# Design review: a minibinder against a cyanobacterial anti-sigma factor antagonist

Target sequence: MNQNIKIIQLTGILDGTQADQLRNEVSQCLTTGARCVLIDFQDVTFMDSSGLAALITAVRLIHDQGKKLYLCSVNQQVKMLLELTSMDRIFRIFADQEEFLTQAKDEPSS

Starting binder, 65 residues: SSKAILKFRKDSFPELIEEWIKDPDNPELQERIRKFVEDTKKLFKKKGINSEEAKEFIKFMDYFA

The target is an anti-sigma factor antagonist from Cyanobacteriota. The site is mostly helical, with a nonpolar patch formed by L52, A53, I56, V59, L84, M87 and I90. Its polar residues include S49, S50, R60, H63, T85, R89 and, in a loop, S86.

The binder meets this surface mainly with helices 1 and 3. Helix 1 runs from K10, beside target L84 and S86, to I21 and K22, beside target H63. Helix 3 sets E53 and E56 against target L84, and F60, Y63 and F64 around target A53 and I56.

All structures and effects described here come from a structural model and are plausible predictions, untested by experiment. Each trial makes one or more swaps in the incumbent, the best design so far.

## Trial 1: P14→L + Y63→F

Predicted binding is reduced, and the starting design stays. Leucine at binder position 14 keeps proline's contacts with target M87 and R89 but trades S86 for I90. Binder K10 loses its backbone hydrogen bond to target S86. On helix 3, F63 touches target S49 and S50 as well as A53. This trial alone cannot assign the loss to either swap.

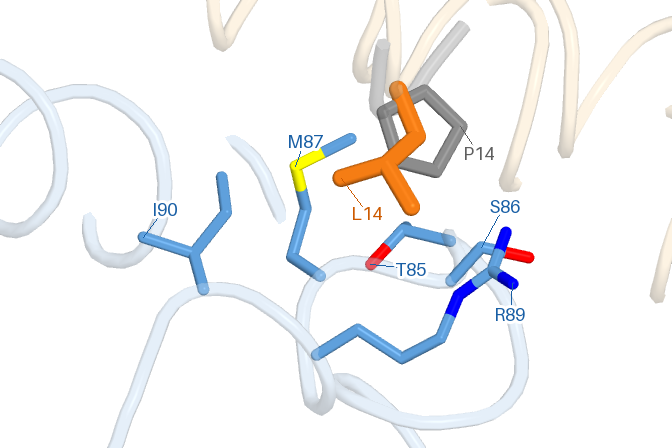
P14→L beside target S86, M87, R89 and I90, with the old side chain gray, the new one orange and target residues blue. Only one of the repeated predictions is pictured each time, with dashes for its possible hydrogen bonds; the text follows the consensus of the predictions, so the two can differ.

## Trial 2: E18→I

This swap leaves predicted binding essentially unchanged and is not kept. Glutamate and isoleucine both rest against target I90. The nonpolar side chain finds no further partner, which suggests that glutamate's carbon stem already supplies the useful contact.

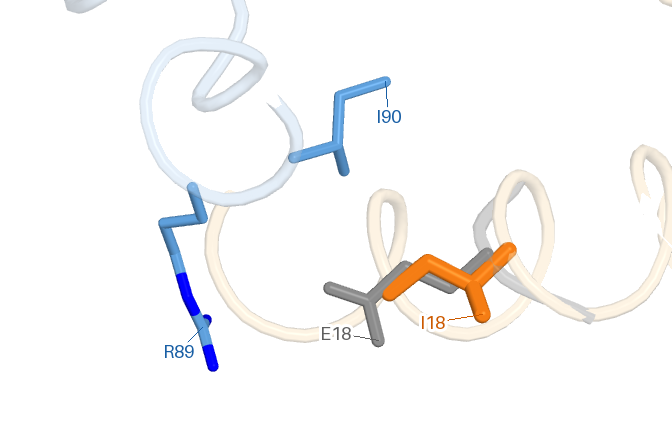
E18→I beside target R89 and I90.

## Trial 3: P14→L

On its own, the leucine also reduces predicted binding. It touches target M87 and R89 but again leaves S86. Binder K10 loses its backbone hydrogen bond to target S86, and binder E56 loses its packing against target L84. Proline's compact ring probably fits against the target loop better than a branched side chain does.

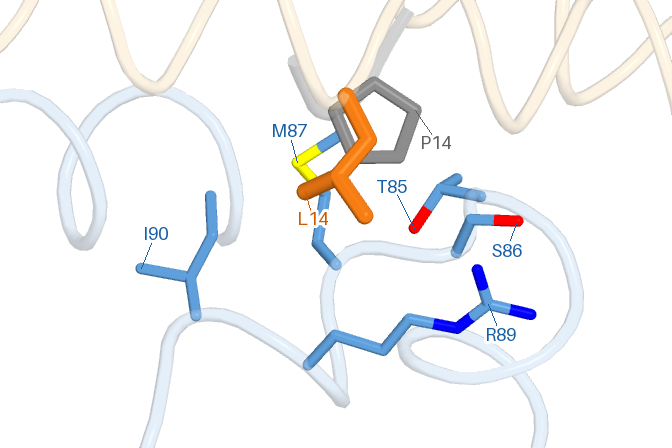
P14→L with target T85, S86, M87, R89 and I90.

## Trial 4: I21→R

Predicted binding is sharply reduced. Binder I21 lies against target V59 and H63, whereas the arginine variant cannot be placed reliably, so its contacts are unknown. A long, charged side chain is probably a poor match for this end of the nonpolar patch.

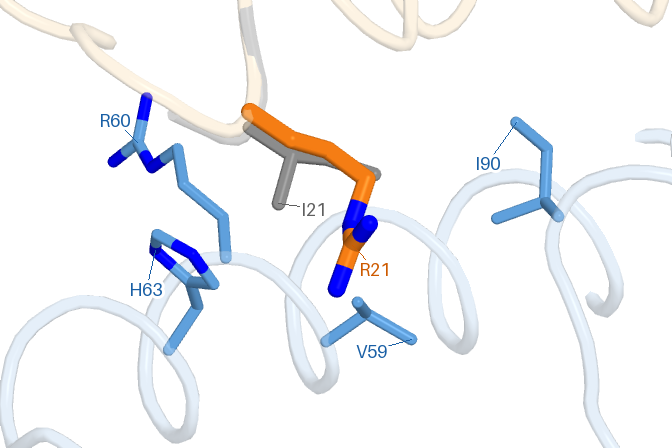
I21→R, laid onto the incumbent's pose, near target V59, R60, H63 and I90.

## Trial 5: F13→Y

Adding a hydroxyl to this ring reduces predicted binding. Both rings touch target M87, and binder F57 gains a contact with target T85, so the contacts do not explain the loss. One possibility is that the hydroxyl gives up water without finding a hydrogen-bond partner.

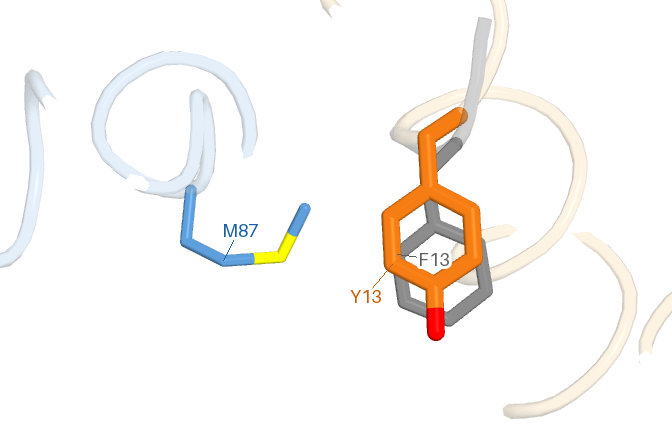
F13→Y next to target M87.

## Trial 6: E53→D + Y63→H

Predicted binding is improved, and this design becomes the incumbent. Binder Y63 touches only target A53; histidine keeps that contact and both touches and hydrogen-bonds to target S50. The shorter binder D53 largely withdraws from target L84. A small polar ring plausibly suits this serine-bearing edge of the site, but neither swap is tested alone, so the credit belongs to the pair.

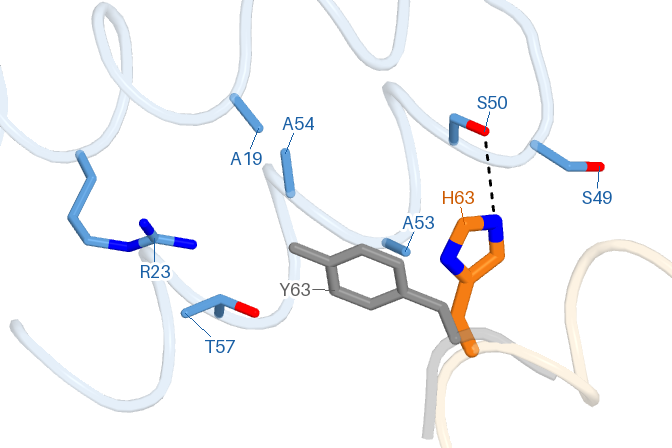
Y63→H among target residues including S49, S50 and A53.

## Trial 7: F57→Y + F60→K

Together these swaps greatly reduce predicted binding. In the incumbent, binder F57 touches target T85, and binder F60 nestles among target L52, I56, T85 and M87. The variant has no dependable bound arrangement. Putting lysine's charge into that largely nonpolar pocket is a likely cause, though the tyrosine may contribute.

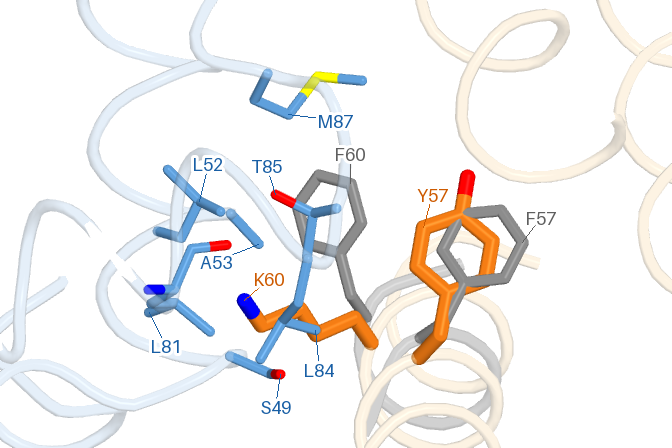
F57→Y + F60→K, laid onto the incumbent's pose, near target L52, L84, T85 and M87.

## Trial 8: I21→P + F57→Y

The result is a large reduction in predicted binding. Binder I21 touches target I56, V59, R60 and H63 in the incumbent, while the variant's placement is too uncertain to read. Proline removes a branched nonpolar side chain and a backbone hydrogen-bond donor, so it may spoil both the packing and helix 1. Its effect cannot be separated from that of F57→Y.

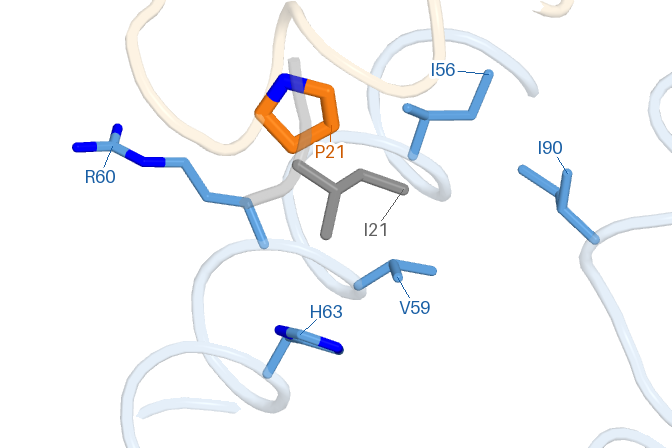
I21→P with target I56, V59, R60, H63 and I90.

## Trial 9: E56→T

Threonine improves predicted binding and is carried forward. Binder E56 hydrogen-bonds to target S49 and touches L84, while T56 keeps only the L84 contact. Nearby, binder D53 settles against target L84, and binder K10 trades its packing there for another hydrogen bond to target S86.

The design therefore advances despite losing hydrogen bonds at the swapped position. A short, neutral side chain may cost less to remove from water, or may let its neighbours sit better.

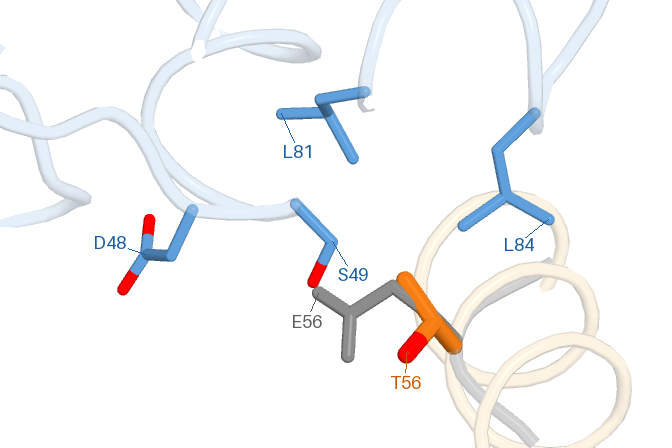
E56→T near target D48, S49, L81 and L84.

## Trial 10: F60→Y

Predicted binding is strongly reduced. Tyrosine keeps phenylalanine's contacts with target L52, T85 and M87 but loses I56. The only chemical difference is a hydroxyl, which suggests that the pocket has little tolerance for extra length or polarity at the ring's tip.

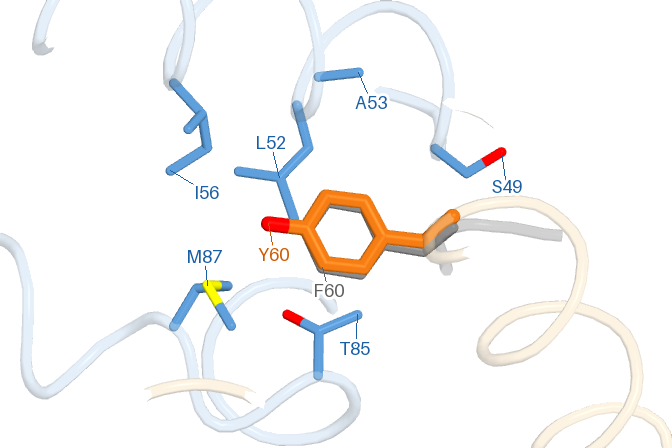
F60→Y among target L52, I56, T85 and M87.

## Trial 11: D53→E + F60→I

This pair reduces predicted binding by a wide margin. Binder position 53 touches target L84 with either acid. Binder I60 keeps target L52 and T85 and gains A53, but loses I56 and M87. Binder K10 also shifts its hydrogen bonding from target E83 and S86 to the L84 backbone. Isoleucine may be too short to span the pocket, although the accompanying swap prevents a clean attribution.

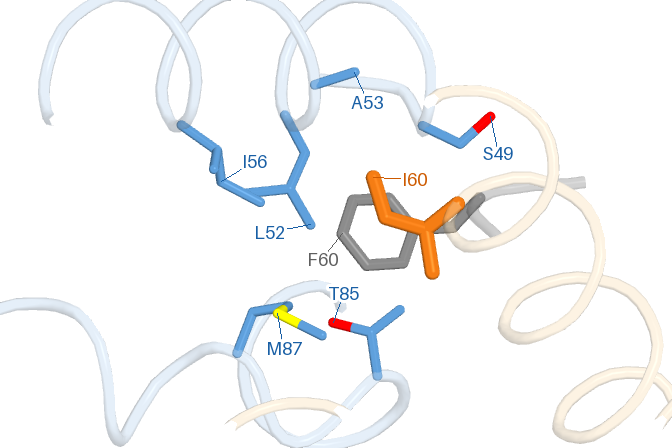
F60→I among target L52, A53, I56, T85 and M87.

## Trial 12: I17→F

With phenylalanine here, predicted binding is greatly reduced. The ring keeps isoleucine's contacts with target I56 and M87 and adds I90. However, binder K10 and D11 each lose a hydrogen bond to target S86, and binder P14 comes away from target M87. The added bulk probably shifts helix 1, gaining local contact at its neighbours' expense.

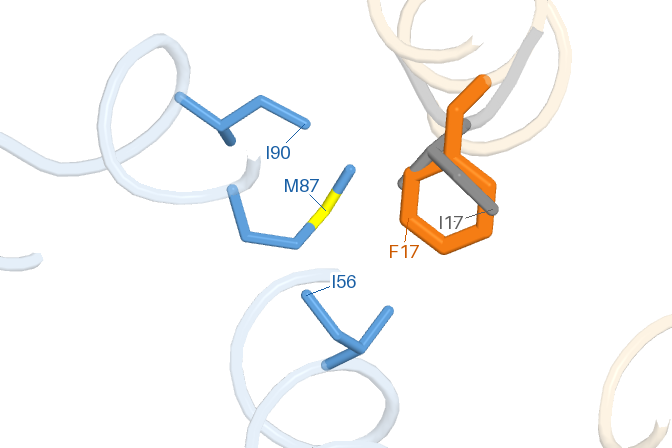
I17→F against target I56, M87 and I90.

## Trial 13: P24→G

Predicted binding is improved, and glycine joins the incumbent. Binder P24, in the loop after helix 1, rests on target R60, which G24 hardly reaches. Instead, binder D25 forms a salt bridge with that arginine, and binder I17 gains contact with target I90. Glycine's backbone freedom plausibly lets the loop turn its aspartate toward the positive charge.

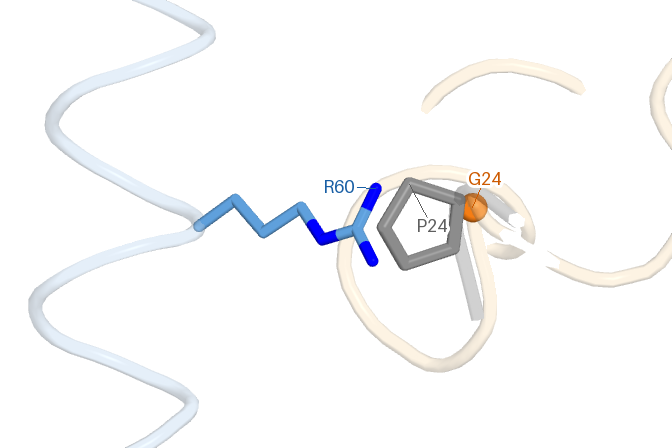
P24→G beside target R60.

## Trial 14: K22→P

Proline here severely reduces predicted binding. Binder K22 lies against target H63 near the end of helix 1, and the variant yields no trustworthy position on the target. Proline may distort the helical turn that presents binder W20 and I21, so this need not mean that lysine itself is required.

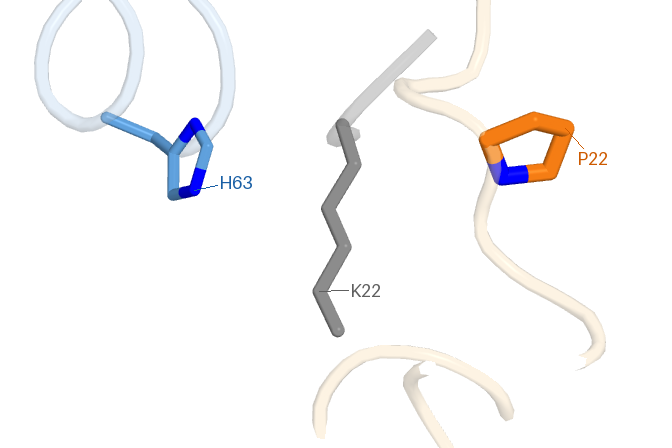
K22→P, laid onto the incumbent's pose, beside target H63.

## Trial 15: F60→W

Predicted binding is reduced. Tryptophan touches the same target residues as the incumbent's phenylalanine: L52, A53, I56, T85 and M87. New contacts also appear, including a salt bridge from binder E18 to target R89 and a hydrogen bond from binder H63 to target S49. These gains do not account for the outcome; the larger ring may simply fit less comfortably.

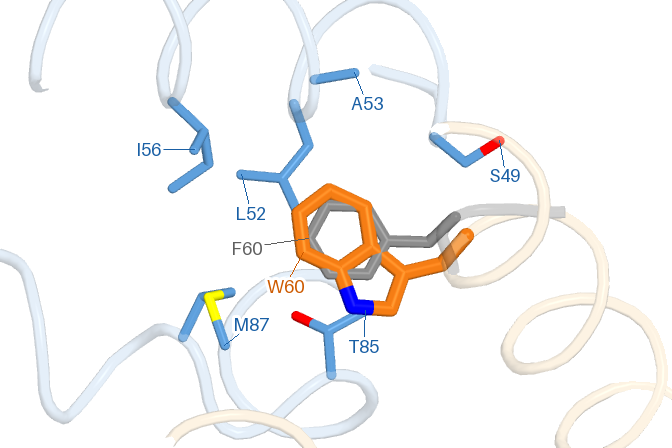
F60→W among target L52, A53, I56, T85 and M87.

## Trial 16: P14→E

Predicted binding holds about level, so proline stays. Glutamate keeps the contacts with target S86, M87 and R89, adds I90 and forms a salt bridge with R89. Meanwhile, binder K10 exchanges its hydrogen bonds to target E83 and S86 for one to the L84 backbone, possibly cancelling the gain. Unlike leucine, glutamate stays against target S86, which may be why it is tolerated.

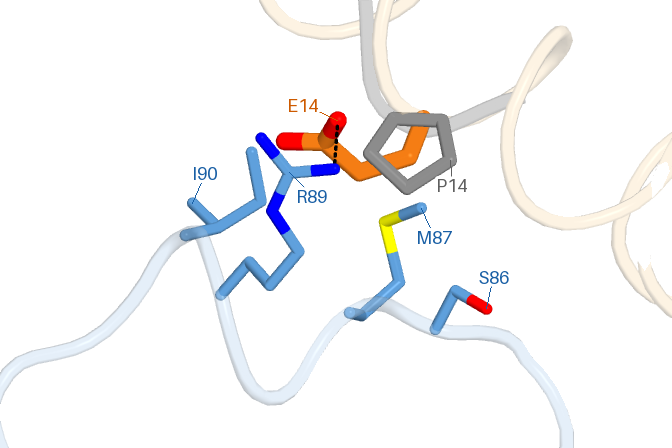
P14→E beside target S86, M87, R89 and I90.

## Trial 17: F57→Q + K59→L

The pair leaves predicted binding effectively unchanged, and the incumbent stands. Binder F57 only grazes target L84 and T85, whereas glutamine rests on L84 and hydrogen-bonds to its backbone. Binder position 59 is scarcely in contact with target S49 as either lysine or leucine. Both positions appear peripheral, though opposing effects could be hidden in the pair.

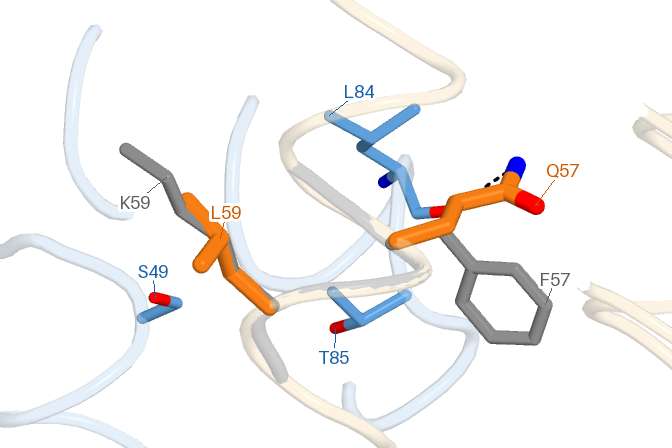
F57→Q + K59→L near target S49, L84 and T85.

## The final design

The best design is the one from trial 13: SSKAILKFRKDSFPELIEEWIKDGDNPELQERIRKFVEDTKKLFKKKGINSEDAKTFIKFMDHFA

It carries P24→G + E53→D + E56→T + Y63→H, and its predicted binding is greatly improved over the start, with a confidently modelled interface.

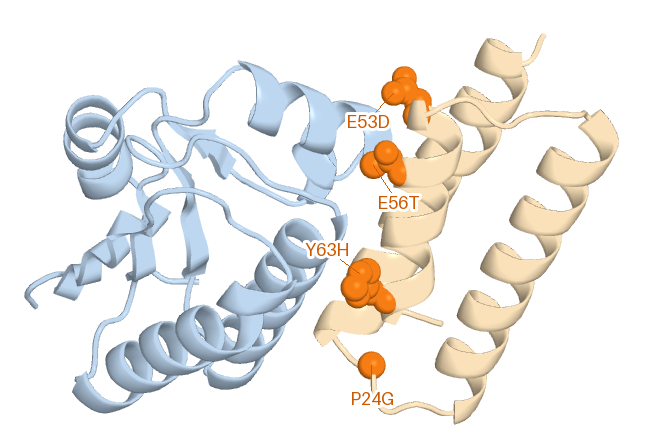
The final complex, with the target pale blue, the binder pale orange and the side chains that differ from the start as orange spheres.

## What this target wants from a binder

The predictions favor a nonpolar core of closely matched size. Binder position 60 does best as phenylalanine, spanning target L52, A53, I56, T85 and M87. Isoleucine is favored at binder position 17, against target I56, M87 and I90, and at 21, against target V59, R60 and H63. Binder W20 and F64 add aromatic packing around target I56, though neither is varied here.

Around this core, the predictions favor small or polar residues. Binder K10 and D11 hydrogen-bond to target S86, with proline or glutamate at binder position 14 lying against it. Glycine at 24 accompanies a salt bridge from binder D25 to target R60. Threonine at 56 suits the edge by target L84, and binder D53 and H63 are favored as a pair, with the histidine bonding to target S50.

The predictions argue against charge at binder position 21 and probably 60, tyrosine at 13 or 60, leucine at 14, extra bulk at 17 or 60, and proline near the end of helix 1. They also favor judging each swap by the whole interface, since a new hydrogen bond or salt bridge often brings no predicted gain.